User: A proline juts from a loop between two strands at the binding site on the PRC barrel domain of ribosome maturation factor RimM, from Frankia casuarinae. What makes a better minibinder against this surface?

Target: VEMWWDRDLVGLRAVTTAGMLLGHVTDIIHSPAGDLLAIGGPDGGEHLVPFVRDIVPTVDPPAGRIVVDPPPGL

Starting binder, 88 residues: SRSLLDALERLVKQLGEPARRKVLELLRKIVDSDSPDEAEKHIKALRKYSPQVMYAAEHMLADARKAGGKEAFKEMKRKIKRVLGLDQ

In silico complex, binder last:
């Protein structure tokens, strides 16, 4: 799957592969080298992850969620 | 949607010390670099302190490499330099 509209992604729950709630997608940063997802955490913190399968293995807008496989320290 | 530079700025602002100081030191080294390869070395070193800042900087460098030429690299450094000015 390739193209999701920003409106399809903003608001989705972001959970880690371990099942922990990371937050919700707040924005997509578009750049020539690729996209990144901004994820707003429940405590107001922000996460930024490359929108690639290695980091975001699951995108499921009908289920209202994405799955993030974060590197250590995320 | 917001820019990659804005994302970098927000990520740096949310860091606590001493990670923030170390990240700012590395961002300064990126700005002072004479080549994309030199800048990349310092970008990779960011992982130890903030993988998220590293991701933002990596994408900024990748964008500059795609655009090509010395002017794109200078523009990237100019943008990063703005982040350094926030901690005056």
């Amino acid at each position: 799957v390739e193209m999701w509209w920003d409106r399809d992604l903003v608001g989705l729950r972001a959970v880690t592969t371990a099942g922990m709630l990371l937050g919700h997608v707040t924005d997509i940063i578009h750049s020539p080298a690729g996209d990144l997802l901004a994820i707003g955490g429940p405590d107001g913190g922000e996460h930024l992850v490359p929108f690639v399968r290695d980091i975001v293995p699951t995108v499921d807008p009908p289920a209202g969620r994405i799955v993030v496989d974060p590197p250590p320290g995320l | 949607s917001r820019s990659l530079l804005d994302a970098l700025e927000r990520l740096v602002k949310q860091l606590g010390e001493p990670a923030r100081r170390k990240v700012l030191e590395l961002l300064r080294k990126i700005v002072d670099s004479d080549s994309p390869d030199e800048a990349e070395k310092h970008i990779k070193a960011l992982r130890k302190y903030s993988p998220q800042v590293m991701y933002a900087a990596e994408h900024m460098l990748a964008d500059a490499r795609k655009a090509g030429g010395k002017e794109a690299f200078k523009e990237m450094k100019r943008k990063i330099k703005r982040v350094l000015g926030l901690d005056q």

Advisor: The structures, and the effect of every swap, come from a model's predictions rather than from measurement. The binder meets the target mainly through its N-terminus and its first and fourth helices. Each step is made on the best design so far, the template, and compared with it.

User: What does L4P do?

Advisor: Binder Leu4, in the first helix, rests against target Ile29. The swap ranks worse. Proline keeps that contact and reaches target Ser31, while binder His59 leaves target Pro50. Proline's rigid backbone may suit this helix poorly.

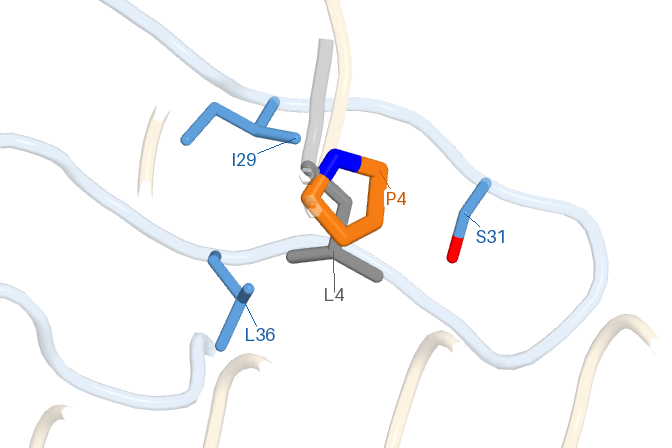
L4P beside target Ile29, Ser31 and Leu36, with the old side chain gray, the new one orange and target residues blue. Each close-up shows one of several predicted models, with close polar atoms joined by dashes; some don't hold up in repeat predictions, and the text doesn't count them.

User: And S1T/A56Y/K66R?

Advisor: Binder Ser1 hydrogen-bonds to the backbone of target Ile28. In the fourth helix, Ala56 grazes target Leu48 and Lys66 lies against the loop proline, target Pro32. This design is far less likely to bind, by the model, and cannot be placed reliably. Tyrosine may be too large for position 56, though no swap is isolated.

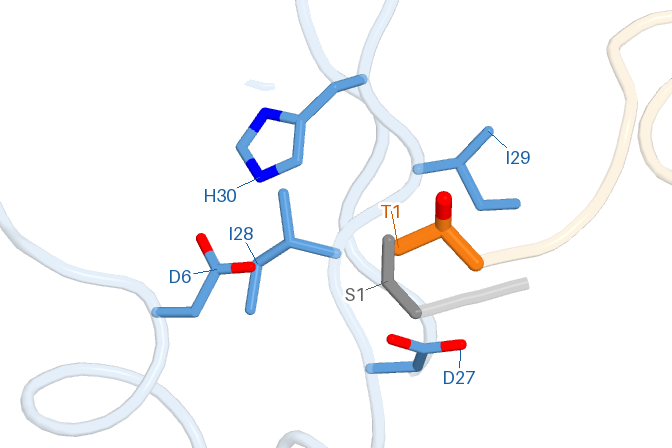
S1T near target Asp27, Ile28 and His30.

User: How about R2Q/L4F/A56L?

Advisor: Binder Arg2 forms salt bridges with target Asp27 and Glu46, plus a backbone hydrogen bond to Asp27. Binder Leu4 touches target Ile29, and binder Ala56 skims target Leu48. The result ranks far lower, with no dependable bound arrangement. Crowding at position 56 is again possible, but the other swaps could contribute.

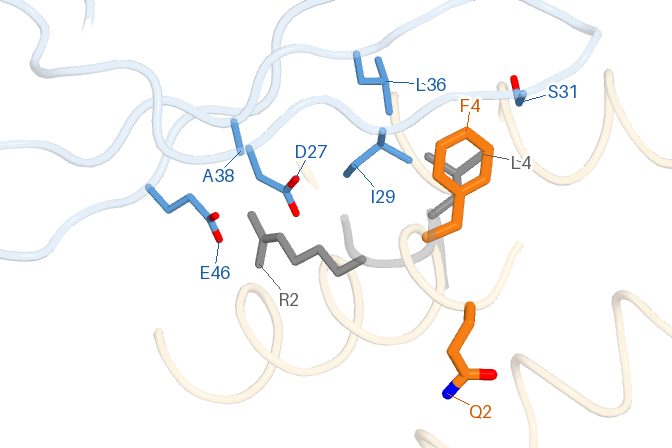
L4F and R2Q with target Asp27, Ile29 and Glu46.

User: What happens with H59L?

Advisor: Binder His59, in the fourth helix, contacts target Ala33, Leu36 and Pro50. The variant is predicted to bind more tightly and becomes the template. Leucine nestles against target Ser31, Ala33, Gly34 and Leu36, and binder Lys66 gains a hydrogen bond to the backbone of target Pro32. Binder Gln14 and Gln52 let go of target Glu46 and His47, respectively. Leucine probably fits this largely nonpolar patch better than a polar ring does.

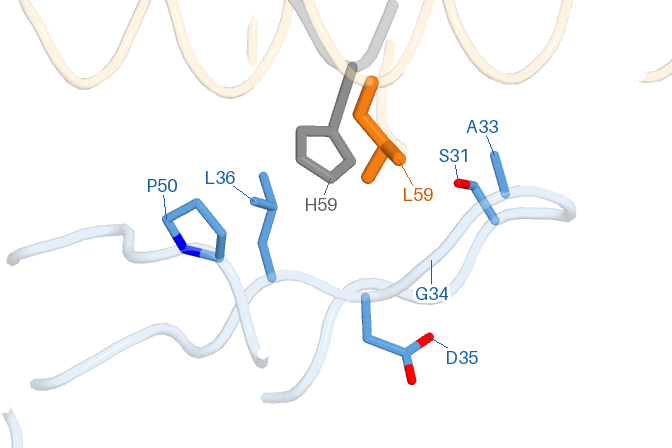
H59L among target Ser31, Ala33, Gly34 and Leu36.

User: What of R2P/L59F/D63S?

Advisor: Binder Arg2 pairs with the target's Asp27 and Glu46, and binder Leu59 fills the patch beside target Leu36. Binder Asp63 touches target Pro32 and hydrogen-bonds to target Ser31 and the Ala33 backbone. The design scores far below the template. Binder Pro2 has no lasting contact, Ser1 loses its bond, and Ser63 retains only target Pro32; the phenylalanine trades target Ser31 for Pro50. Losing polar anchors at both ends of the site is a plausible cause.

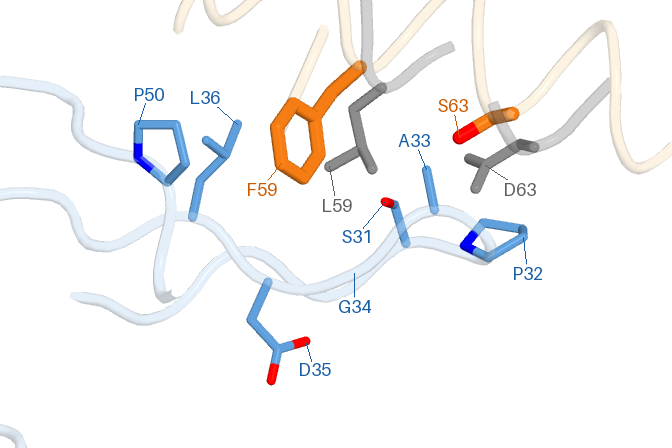
L59F and D63S with target Ser31, Pro32, Ala33 and Leu36.

User: And R47A/P51T/K66V?

Advisor: Binder Arg47, in the third helix, brushes target Pro71 and Pro72. Binder Pro51 meets target Gly73, and binder Lys66 holds target Pro32. The ranking is about level, so the template stays. Alanine makes no stable contact, threonine grazes target Pro72, and valine leans on target Ala33. The lysine's hydrogen bond therefore seems dispensable.

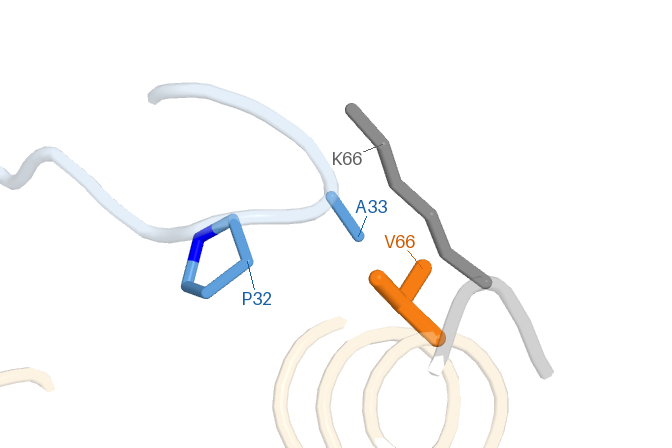
K66V beside target Pro32 and Ala33.

User: What does D63E do?

Advisor: Binder Asp63 bonds to target Ser31 and the Ala33 backbone. With glutamate, the design ranks lower. Those bonds vanish, leaving contact with target Pro32, and binder Leu59 slips off target Ser31. Since the charge is unchanged, the extra length likely carries the carboxylate past its partners.

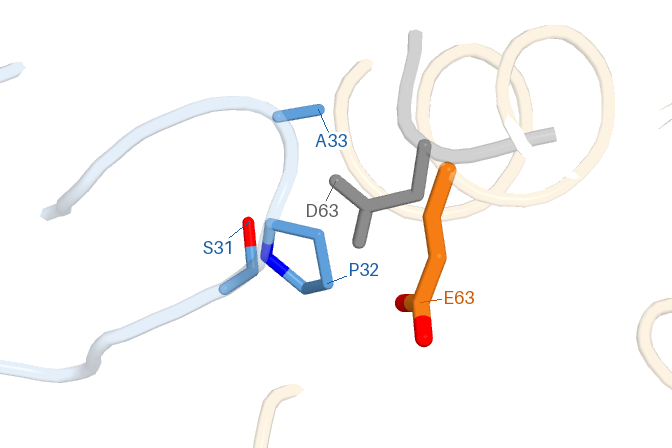
D63E with target Ser31, Pro32 and Ala33.

User: How does L4P/L59V/K66V fare?

Advisor: Binder Leu4, Leu59 and Lys66 meet target Ile29, the Leu36 patch and Pro32, respectively. This design is predicted to bind more weakly. Proline still touches target Ile29, but binder Val59 reaches only target Leu36, and binder Val66 makes no lasting contact. Valine may underfill the patch, although L4P ranks worse alone and could account for the drop.

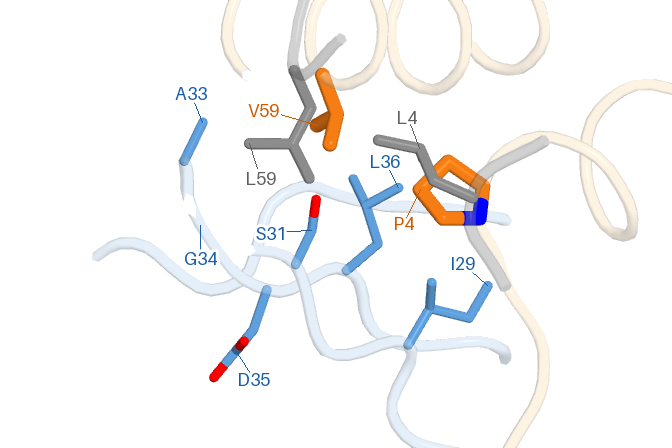
L59V and L4P near target Ile29, Ala33 and Leu36.

User: And S1Y/R2L/Y55E?

Advisor: Binder Ser1 and Arg2 hold the target strand around Asp27 and Ile28, while binder Tyr55 sits against target Pro50. The variant ranks far worse, and the model finds no convincing placement. A charge facing nonpolar surface could be costly, as could the altered N-terminus; the effects cannot be separated.

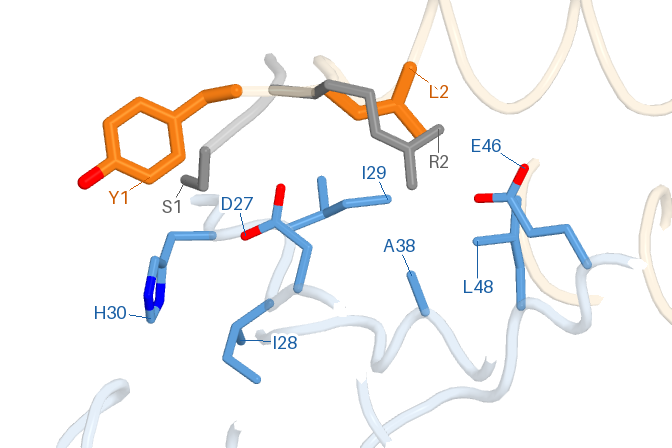
R2L and S1Y with target Asp27, Ile28 and Glu46.

User: What about S1F/Y55F/K66A?

Advisor: Binder Ser1, Tyr55 and Lys66 engage target Ile28, Pro50 and Pro32, in that order. The design scores below the template. Binder Phe1 shifts to target Asp27, Ile29 and Ala38, binder Phe55 touches target Pro50 and Pro71, and the alanine has no steady partner. Binder Arg2 loses its backbone bond to target Asp27 and its bridge to Glu46, so a displaced N-terminus may contribute.

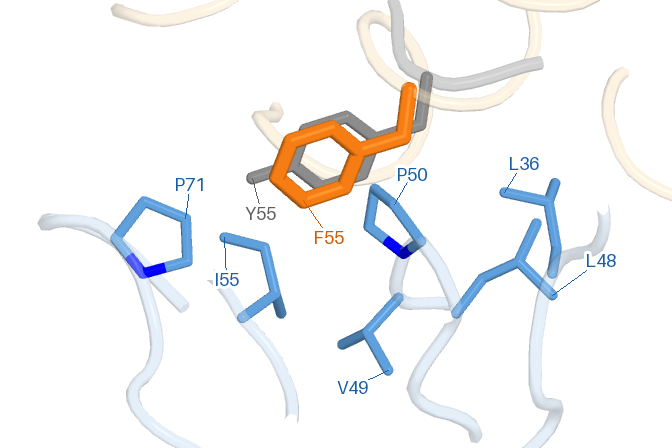
Y55F among target Leu36, Leu48, Pro50 and Pro71.

User: What comes of R10Y/Y55Q/L59M?

Advisor: Binder Arg10 just reaches target Glu46, while binder Tyr55 and Leu59 cover target Pro50 and the Leu36 patch. By the model, this combination is less likely to bind. The new tyrosine remains marginal, glutamine lies across target Leu36, Leu48 and Pro50, and methionine misses target Ser31. A polar amide on that greasy surface is one possible penalty.

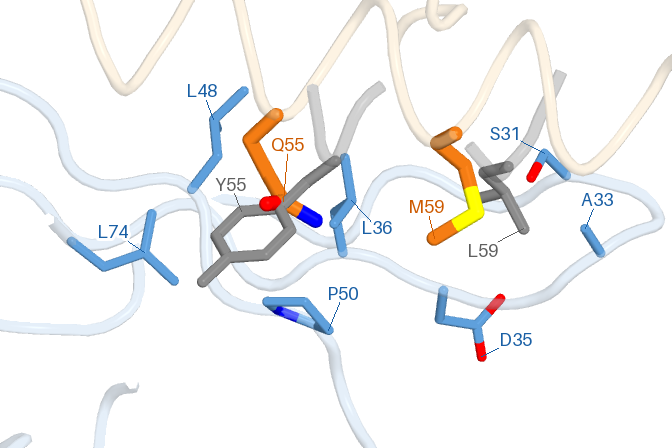
L59M and Y55Q with target Ser31, Leu36, Leu48 and Pro50.

User: And R2Y/Q52N/A62N?

Advisor: Binder Arg2 bridges target Asp27 and Glu46, binder Gln52 rests on target Leu48, and binder Ala62 skims target Ala33. The ranking hardly moves, and the template is kept. Tyrosine preserves the backbone bond to target Asp27 without the salt bridges, and binder Ser1 loses its bond. Binder Asn52 hydrogen-bonds to the backbones of target Glu46 and Leu48, while binder Asn62 stays peripheral. Either the lost contacts matter little or the new ones compensate.

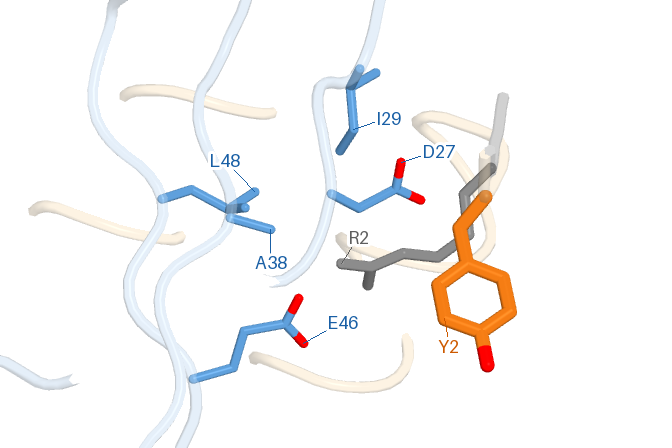
R2Y near target Asp27, Ile29 and Glu46.

User: How about S1L/R47M/K66G?

Advisor: Binder Ser1 and Lys66 bond to the backbones of target Ile28 and Pro32, and binder Arg47 brushes target Pro71 and Pro72. This step ranks lower. Leucine only grazes target Asp6 and Asp27, the other new residues hold nothing steadily, and binder Arg2 loses its backbone bond. A looser N-terminus or a helix softened by glycine might be responsible.

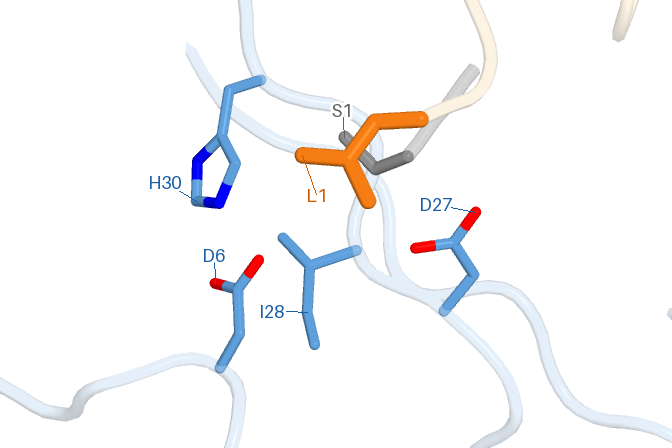
S1L beside target Asp6, Asp27 and Ile28.

User: What does Y55V do?

Advisor: Binder Tyr55, in the fourth helix, lies against target Pro50. The swap scores above the template and is carried forward. Valine contacts target Leu36 and Leu74, and binder Gln52 regains target His47. A compact nonpolar side chain probably lets the helix settle more comfortably onto this hydrophobic surface.

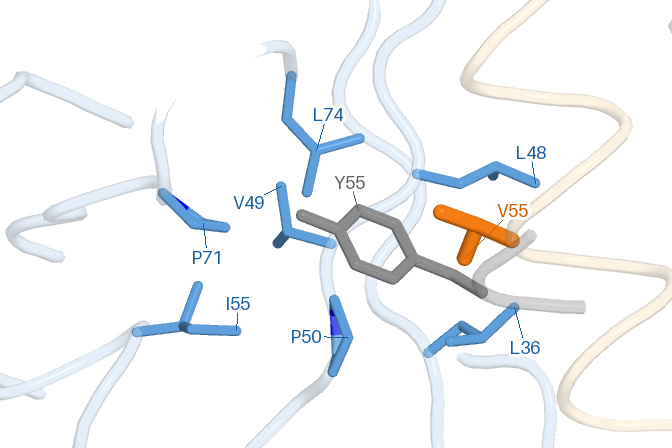
Y55V among target Leu36, Leu48, Pro50 and Leu74.

User: And P51I/Q52S/D87P?

Advisor: Binder Pro51 lightly touches target Gly73 and Leu74. Binder Gln52 meets target His47 and bonds to the backbone of target Leu48, while binder Asp87 has no regular partner on the target. The design ranks higher and becomes the template, with all three swaps. Isoleucine presses against target Gly73 and Leu74, although binder Val55 gives up Leu74. Serine keeps the backbone bond and sits against target Leu48. Closer packing here likely helps, but no single swap can take the credit.

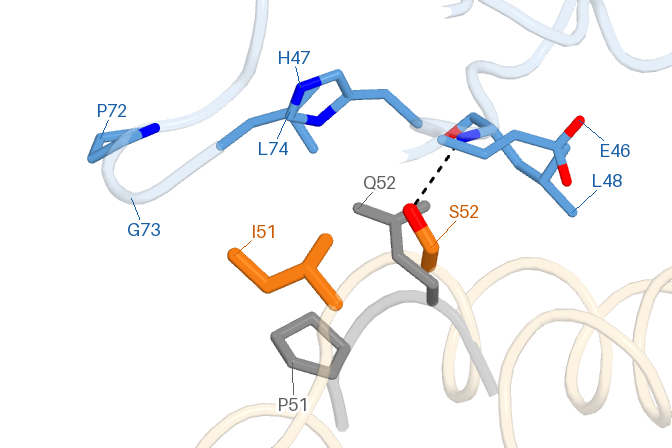
Q52S and P51I with target His47, Leu48, Gly73 and Leu74.

User: What happens with A62G?

Advisor: Binder Ala62 makes glancing contact with target Ala33. The variant is predicted to bind more weakly. Glycine makes the same faint contact, so the contacts do not explain it; its flexibility may destabilize the fourth helix.

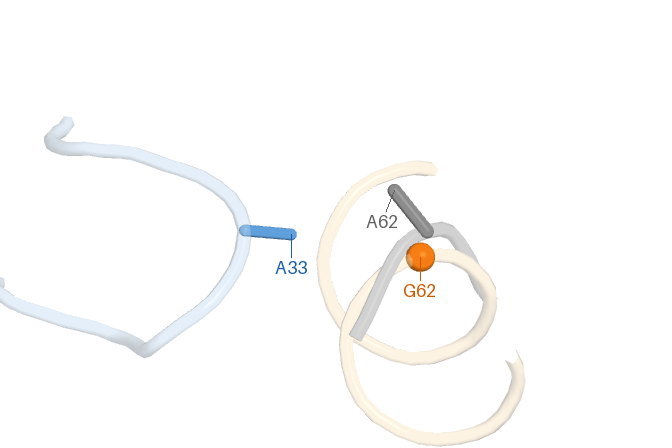
A62G beside target Ala33.

User: What about L4P/V53I/V55Q?

Advisor: Binder Leu4 touches target Ile29, binder Val53 has no stable target contact, and binder Val55 now covers target Leu36, Leu48 and Pro50. The combination ranks worse. Glutamine keeps only target Pro50, isoleucine stays unengaged, and proline adds target Ser31, while binder Ser1 and Arg2 lose their hydrogen bonds to the strand. Both the proline and the lost hydrophobic cover are plausible causes.

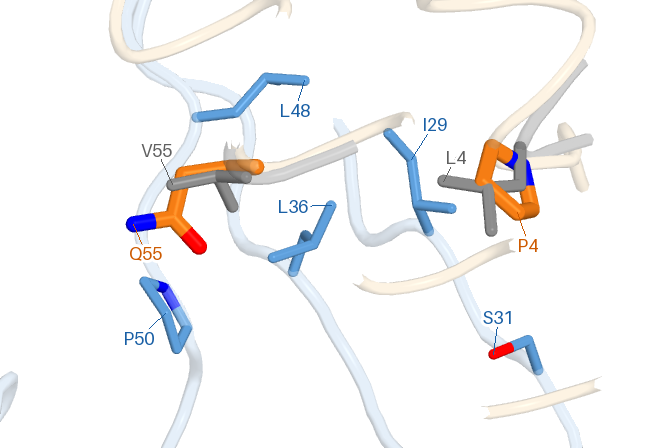
V55Q and L4P near target Ile29, Leu36, Leu48 and Pro50.

User: And P18G?

Advisor: Binder Pro18, in the second helix, makes no lasting contact with the target. The design ranks about the same, leaving the template unchanged. Glycine makes none either, so the position is probably too remote to matter much.

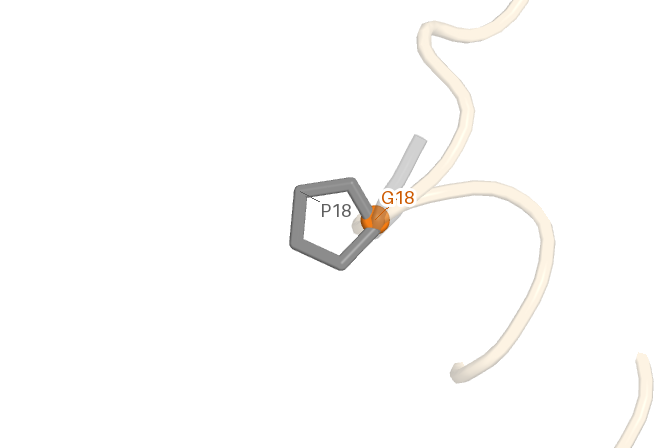
P18G, with no target residue near enough to be drawn.

User: Which design comes out best overall?

Advisor: The one carrying P51I/Q52S/Y55V/H59L/D87P. It ranks far better than the start, and the model is confident of its interface.

Final binder: SRSLLDALERLVKQLGEPARRKVLELLRKIVDSDSPDEAEKHIKALRKYSISVMVAAELMLADARKAGGKEAFKEMKRKIKRVLGLPQ

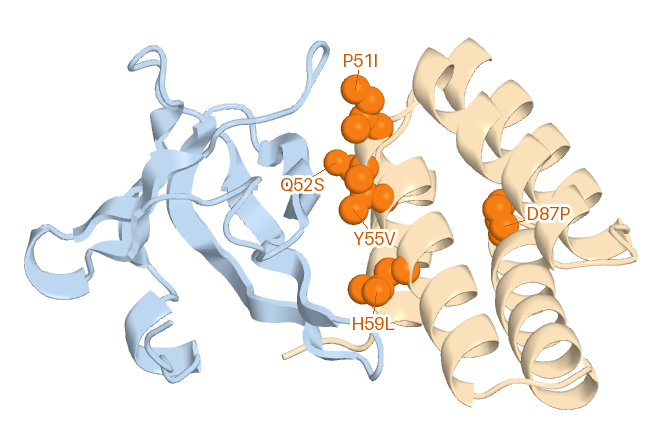
The final complex, with the target pale blue, the binder pale orange and side chains that differ from the start as orange spheres.

User: So what does this target want from a binder?

Advisor: The predictions favor a helix laying aliphatic side chains across the target's hydrophobic face. Binder Leu59 fits beside target Ala33 and Leu36, and binder Val55 covers target Leu36, Leu48 and Pro50; each is supported by a lone swap. Binder Ile51 against target Gly73 and Leu74, and a small polar Ser52 bonding to the backbone of target Leu48, are favored only as part of a group.

Around that core, the model prefers a short acid, binder Asp63, bonding to target Ser31 and the Ala33 backbone. It also favors an N-terminus lying along target Asp27 to Ile29, with serine at binder position 1 and leucine at 4, though the case for serine rests on combined swaps. Binder Arg2 and Lys66 appear replaceable in some settings.

The predictions argue against proline at binder position 4, glycine at 62 and glutamate at 63. More tentatively, since those swaps come with others, they also disfavor bulky residues at 56 and glutamine or glutamate at 55.